# A nanobody interface with a bacterial MarR family regulator

The starting design is a 124-residue nanobody that settles into no dependable pose on its target, a bacterial MarR family transcriptional regulator. Every structure and outcome here is computed, and nothing has been measured in a laboratory.

Target sequence: MKNAKQSRCVIGIKGQTPDPDYPVDIWFDSLKSVANVLSKENQELLKVIAEQQPQSVTELAALTGRAVSNVSRTLKTLGKYSLVEMQSTKTMLRPTVIHQEFLVVVNNDK

Starting design: AVQLQASGGGFVQPGGSLRLSCAASGFTLDDYLVGWFRQAPGKEREFVSYISDPLRVIYYEDSVKGRFTISRDNSKNTVYLQMNSLRAEDTATYYCAAQDDLKSLYDEDNYDYWGQGTQVTVSS

Predicted complex (target, then binder):
Amino acid sequence: MKNAKQSRCVIGIKGQTPDPDYPVDIWFDSLKSVANVLSKENQELLKVIAEQQPQSVTELAALTGRAVSNVSRTLKTLGKYSLVEMQSTKTMLRPTVIHQEFLVVVNNDK
Amino acid sequence: AVQLQASGGGFVQPGGSLRLSCAASGFTLDDYLVGWFRQAPGKEREFVSYISDPLRVIYYEDSVKGRFTISRDNSKNTVYLQMNSLRAEDTATYYCAAQDDLKSLYDEDNYDYWGQGTQVTVSS
């Protein structure tokens, strides 16, 4: 019906049985690590990237009122999980978001 | 103490190859953007290439694109610059540097750690 499939990221917990109705895009080690990486602060950063389309890490820092060093560390964390990509220009790195929607699937097997 | 150490320079004929190494101690390069710069005698230092692992970014200055390849070996905490098809204009002192703030990639003032230079001389 919609393009939600293209923008939605299905997150699974490593070691749990996959649900065939929800094919997992990204595996995390634990629900705690999901909460740490997709914290409210990090979700707000992703939202700013998607909506305001900053052209550099410095601009993203300015838009959020955060230190460049703080934003850089967050982007590296998000990049490790493929939640943000960086485009190289001749002088700068421009962040882009891959996903705008997240579905975390927890399957507590017995 | 935090250190970068560049090595692997030498004398080579035109068309030859060298591999430079940039090894880090006291910190892990995994989370850093590592850049290579070079400075020929009487010239300003110029950007060559950079690599950032968690962001999966590699970039080359146009004059070396296709001839140089940057890579990393996390088990050795080392970044490499493989230089092929060397030309006389590649003669320079080569420096590696690391930054973690992702500001401007070309601006050497943004790099917090610098290696000692290693000399590359390309001559017949």

Residues are numbered sequentially along each chain, without an antibody scheme. Edited positions always belong to the binder. Each step is compared with the working design, meaning the best one so far.

## The CDR loops

Problem 1. Are L to D at position 55 (CDR2) and D to E at position 101 (CDR3) expected to increase affinity for the target? Neither original residue has a definable contact.

Solution. No; a decrease is expected, and the start remains the working design. The pose is still uncertain, so contacts cannot explain the loss.

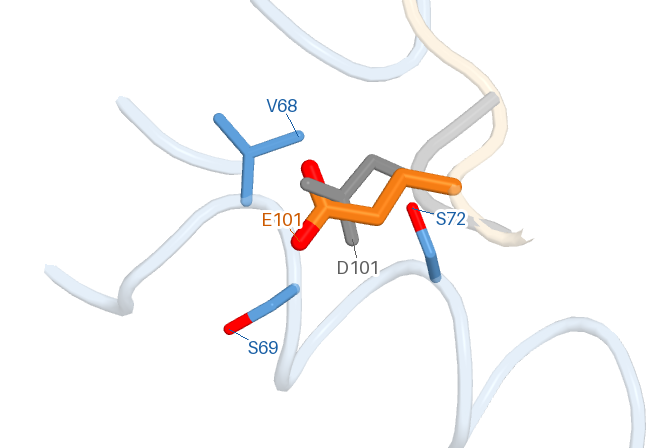
D to E at position 101 near target V68, S69 and S72, with the old side chain gray, the new one orange and target residues blue. Each close-up shows one of several predicted models, with close polar atoms joined by dashes; the discussion ignores those that don't recur across predictions.

Problem 2. Is D to A at position 31 (CDR1), with L to D at position 55, harmful or helpful to the complex? Neither old side chain has a known partner.

Solution. Harmful, by prediction, and no clear pose emerges. Both steps so far replace hydrophobic L55 with a charge, which casts suspicion on that edit without isolating it.

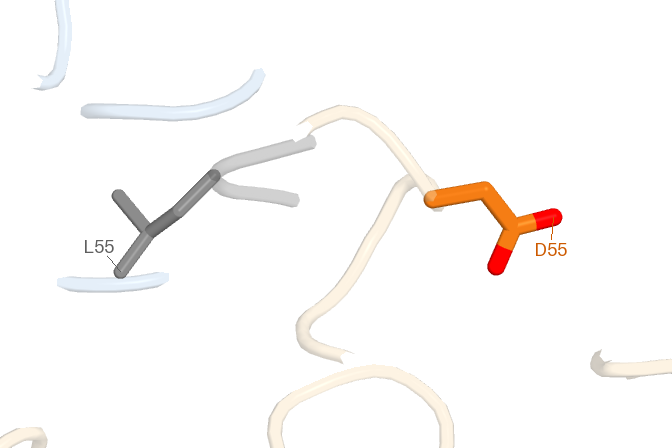
L to D at position 55, with the old binder laid onto the new pose and no target residue near enough to draw.

Problem 3. Do P to A at position 54 and R to N at position 56 improve complementarity? Neither CDR2 residue can be placed against the target.

Solution. No, predicted binding is about the same, and the edits are dropped. Removing a rigid ring and a positive charge leaves the placement unresolved.

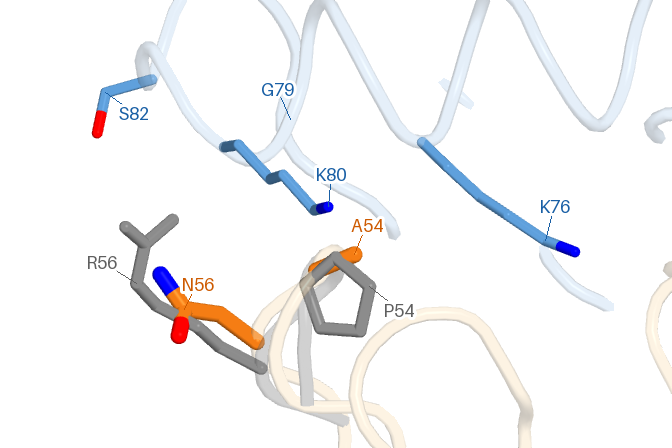
P to A at position 54 and R to N at position 56, with target K76, G79, K80 and S82.

Problem 4. Is the interaction likely to be reinforced by P to V at position 54 and K to E at position 103 (CDR3)? The old contacts are undetermined.

Solution. No, it is likely left as is, and neither edit is kept. With no reliable pose, two neutral edits cannot be told from two that cancel.

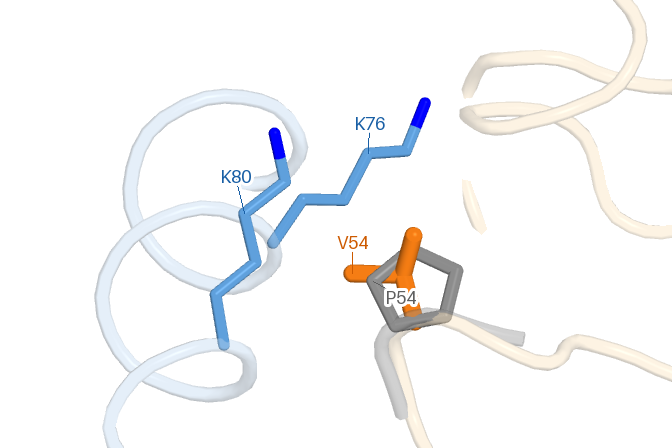
P to V at position 54, with target K76 and K80.

Problem 5. Is I to L at position 58, a CDR2 site with no established contact, expected to increase affinity?

Solution. No; little change is expected, and I58 stays. The two side chains share size and hydrophobicity, and the binder remains unsettled.

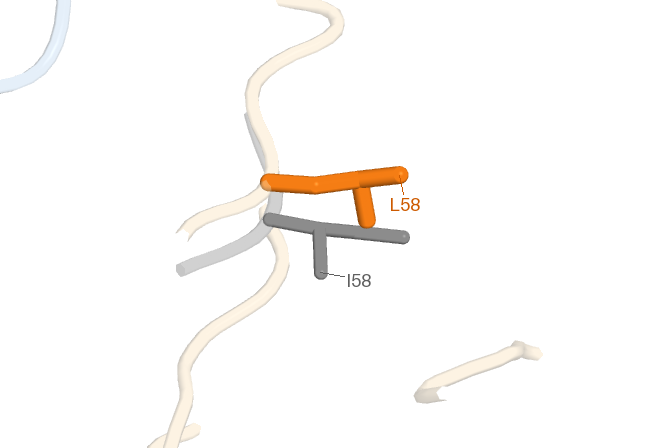
I to L at position 58, with no target residue close enough to show.

Problem 6. Is L to F at position 105 in CDR3 harmful or helpful? What the leucine touches is uncertain.

Solution. Neither; the prediction is roughly neutral, so L105 stays. F105 does rest against target K90 and T91, but the aromatic contact apparently brings no net advantage.

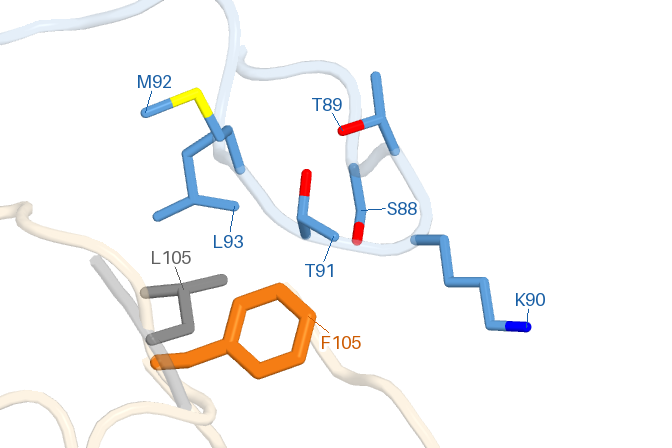
L to F at position 105, with target S88, T89, K90, T91, M92 and L93.

Problem 7. Do L to H at position 33 (CDR1) and P to N at position 54 improve complementarity? Neither old residue has an assignable partner.

Solution. No, modelled binding worsens, and both edits are discarded. Each adds polarity, but without a credible pose the cause stays open.

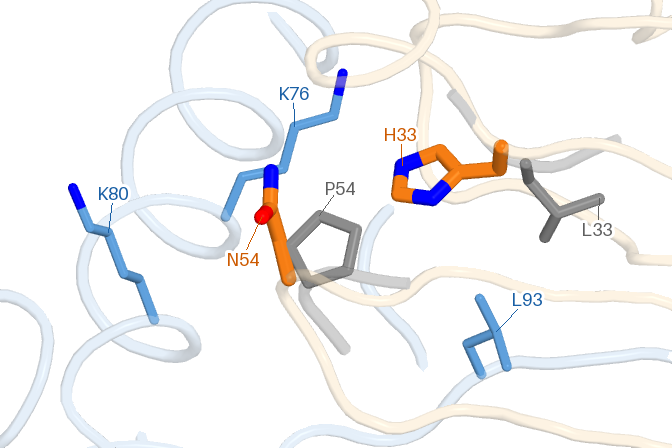
L to H at position 33 and P to N at position 54, with target K76, K80 and L93.

Problem 8. Is the interaction likely to be reinforced by Y to S at position 106 in CDR3? The tyrosine has no defined contacts.

Solution. Yes, likely reinforced, and this becomes the working design. S106 lies against K90 in a target loop and makes two hydrogen bonds to its backbone, one from its own backbone and one from its side chain. A small hydroxyl-bearing residue probably allows a close approach that the tyrosine ring obstructs.

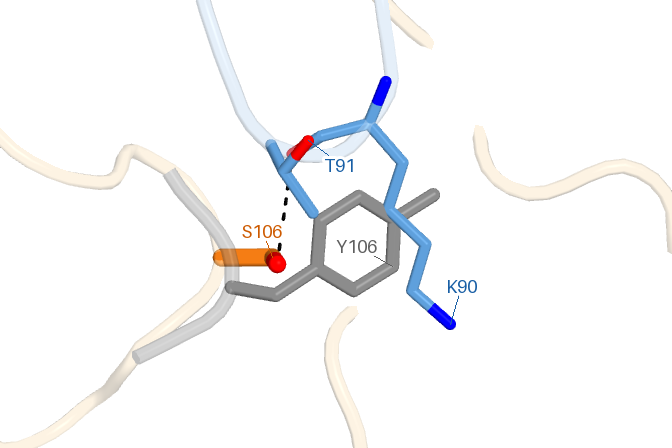
Y to S at position 106, with target K90 and T91.

## The target's helical face

Problem 9. Is P to V at position 54 expected to increase affinity? P54 now sits against target K76 and K80, with a backbone hydrogen bond to K80.

Solution. Yes, an increase is expected, and V54 is carried forward. It touches both lysines, although the hydrogen bond is gone. Its branched side chain may fit their hydrocarbon stems better, or losing proline may relax the loop. In step 4, Y106 or the accompanying E103 could have masked this benefit.

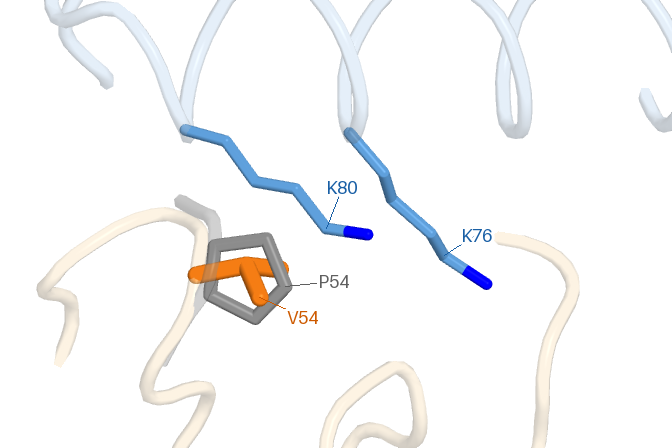
P to V at position 54, beside target K76 and K80.

Problem 10. Are R to N at position 56 and K to L at position 103 harmful or helpful? R56 hydrogen-bonds to the backbone of target G79, and K103 leans on target V68.

Solution. Very harmful, by prediction, so both are rejected. L103 still meets target V68, but N56 finds no lasting partner. A backbone hydrogen bond to target S72 also shifts from binder L102 to D101. Asparagine is plausibly too short to replace arginine, though the CDR3 edit may share the blame.

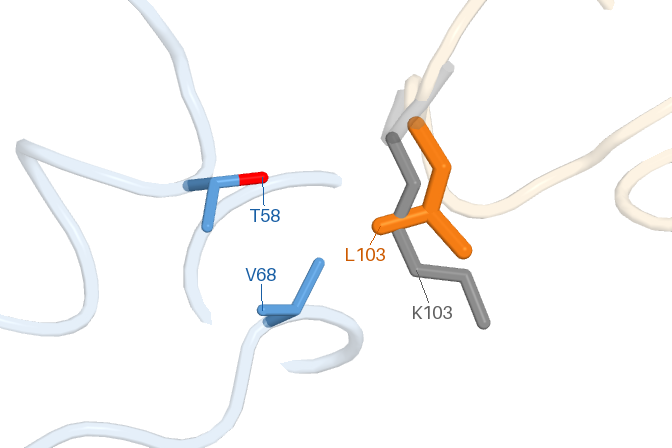
K to L at position 103, with target T58 and V68.

Problem 11. Does L to Q at position 102 in CDR3 improve complementarity? L102 nestles among target V57, S72, K76 and L93, and its backbone hydrogen-bonds to S72.

Solution. No, predicted binding worsens sharply, and L102 stays. The variant loses its defined pose. Leucine probably fills a largely nonpolar patch, where a glutamine amide would give up water without finding adequate hydrogen bonds in return.

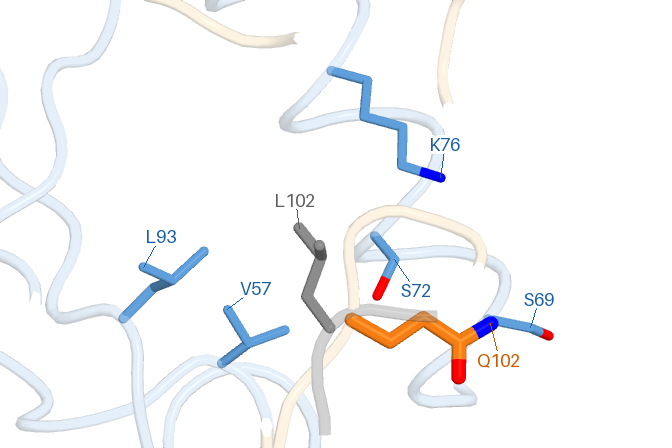
L to Q at position 102, laid onto the earlier design's pose, with target V57, S69, S72, K76 and L93.

Problem 12. Is the interaction likely to be reinforced by L to K at position 33 and D to L at position 100 (CDR3)? L33 grazes target L93, and the D100 backbone hydrogen-bonds to target K76.

Solution. No, it is likely undermined severely, and the working design stands. The variant cannot be placed reliably. Adding a positive charge and removing a negative one may be unfavorable near the target's lysines, but the two effects are not separated.

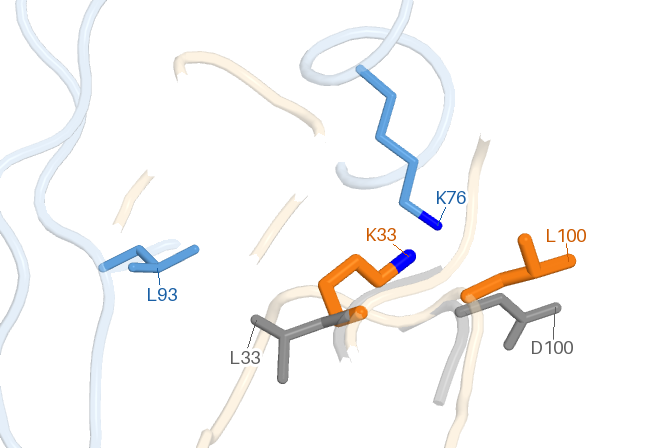
L to K at position 33 and D to L at position 100, laid onto the earlier design's pose, with target K76 and L93.

## The target loop around K90

Problem 13. Is S to Y at position 106 expected to increase affinity? S106 touches target K90 and hydrogen-bonds twice to its backbone.

Solution. No; a large decrease is expected, and S106 is retained. Restoring tyrosine unsettles the pose even with V54 present, supporting the inference that this site has little room for a ring.

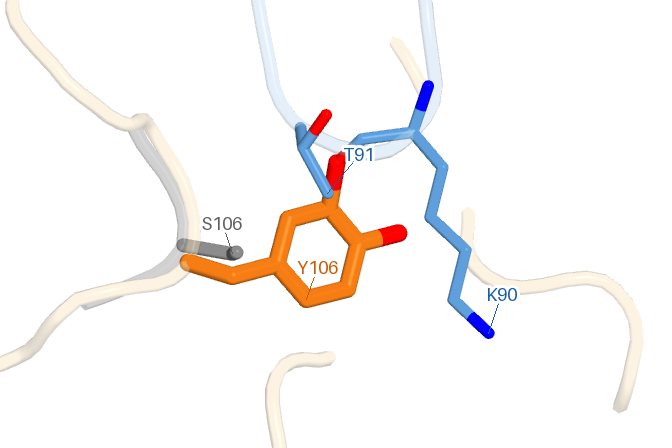
S to Y at position 106, with target K90 and T91.

Problem 14. Is Y to H at position 59, in CDR2, harmful or helpful? Y59 lies against target T89 and K90.

Solution. Harmful in the prediction, so Y59 stays. H59 keeps both contacts and adds a hydrogen bond to the backbone of target K90, so the contacts alone do not explain the loss. Tyrosine's broader ring may be worth more than the extra bond.

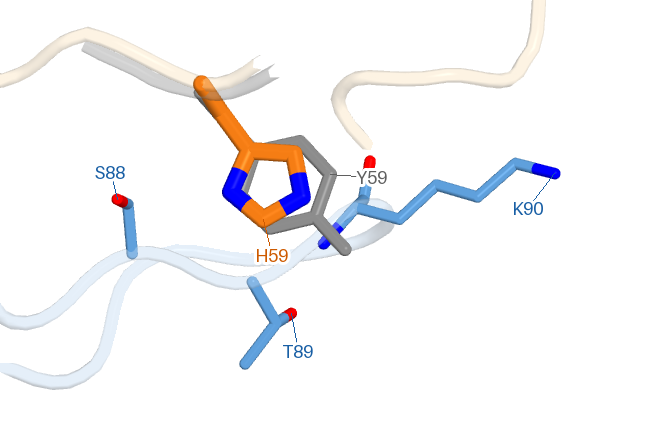
Y to H at position 59, with target S88, T89 and K90.

## Across the helix and the loop

Problem 15. Do S to L at position 52 (CDR2) and K to P at position 103 improve complementarity? S52 has no persistent target contact, while K103 touches target V68.

Solution. Yes, modelled binding improves, and both edits enter the working design. L52 just reaches target L93, P103 keeps the V68 contact, and binder D100 gains a salt bridge with target K76. Added hydrophobic surface or a stiffer CDR3 could be responsible, and neither edit can be credited alone.

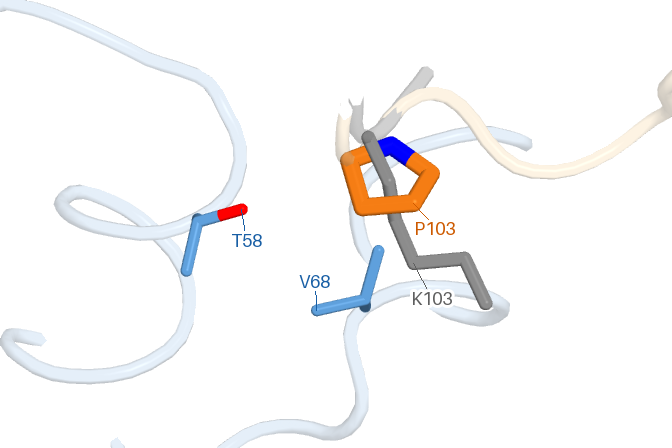
K to P at position 103, with target T58 and V68.

Problem 16. Is the interaction likely to be reinforced by V to Q at position 54 and Y to E at position 59? V54 contacts target K76 and K80, and Y59 contacts target T89 and K90.

Solution. No, it is likely much weakened, and both edits are dropped. No dependable pose remains. Glutamine and glutamate might seem natural partners for lysine, but one or both sites probably need nonpolar surface against the lysine stems.

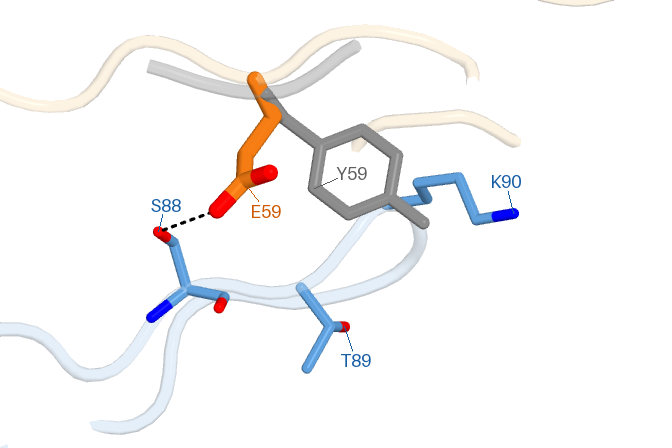
Y to E at position 59, with target S88, T89 and K90.

Problem 17. Are D to S at position 31 and S to L at position 104 (CDR3) expected to increase affinity? The D31 backbone hydrogen-bonds to target K76, and S104 only brushes target T91.

Solution. No; a decrease is expected, and neither is kept. S31 preserves the backbone bond, and L104 gains contact with target M92. Losing a negative charge near the lysines may cost more than this packing returns, or leucine may strain the loop.

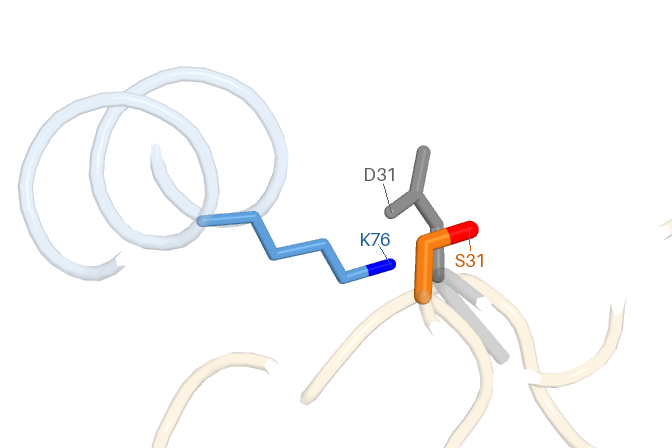
D to S at position 31, with target K76.

Problem 18. Are I to T at position 58 and P to K at position 103 harmful or helpful? I58 makes glancing contact with target S88, and P103 rests on target V68.

Solution. Helpful, by prediction, and both are adopted. The T58 backbone hydrogen-bonds to target S88, K103 keeps the V68 contact, and the salt bridge from binder D100 to target K76 disappears. Threonine may let CDR2 settle closer to the target strand, though the restored lysine could also contribute.

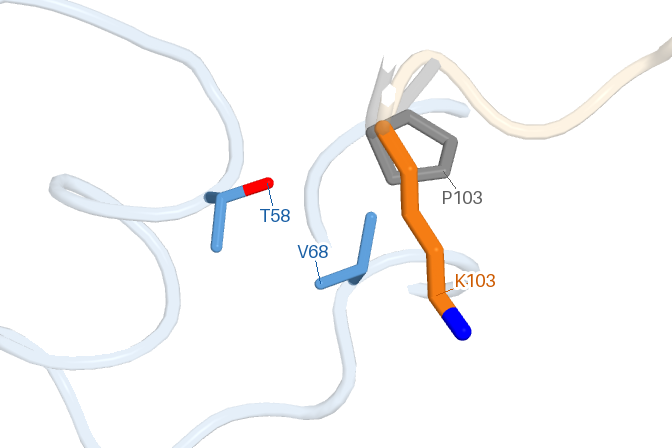
P to K at position 103, with target T58 and V68.

## The whole interface

The best design comes from step 18, with a confidently modelled interface and far better predicted binding than the start. It carries S to L at position 52, P to V at position 54, I to T at position 58 and Y to S at position 106.

Final design: AVQLQASGGGFVQPGGSLRLSCAASGFTLDDYLVGWFRQAPGKEREFVSYILDVLRVTYYEDSVKGRFTISRDNSKNTVYLQMNSLRAEDTATYYCAAQDDLKSLSDEDNYDYWGQGTQVTVSS

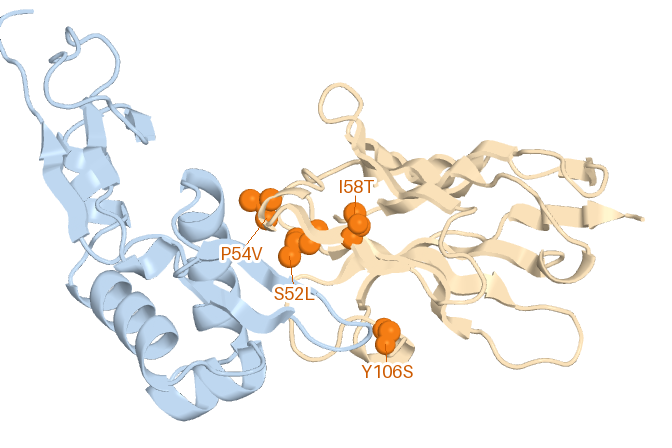
The final complex, with the target pale blue, the binder pale orange and side chains that differ from the start as orange spheres.

On the target's helical face, the predictions favor nonpolar packing bordered by polar contacts. Single edits support binder L102, among target V57, S72, K76 and L93, and binder V54, against target K76 and K80. Binder L55 and V57 extend the packing to target M86. Paired edits more tentatively favor keeping the long R56, which reaches the backbone of target G79, and the acidic D31 and D100. Both aspartates bond to target K76 through their backbones, and D31 forms a salt bridge with target K80.

At the target loop, the predictions favor a small hydrogen-bonding serine at position 106 and a broad aromatic ring at position 59. Binder F47 and Y50 also pack around target K90, while binder E61 pairs with its charge. Binder T58 and L105 add backbone hydrogen bonds to target S88 and T91, respectively.

The clearest things the predictions disfavor are tyrosine at position 106, glutamine at position 102 and histidine at position 59. Polar or charged replacements at positions 33, 54 and 55 also look risky, although those appear only in paired edits.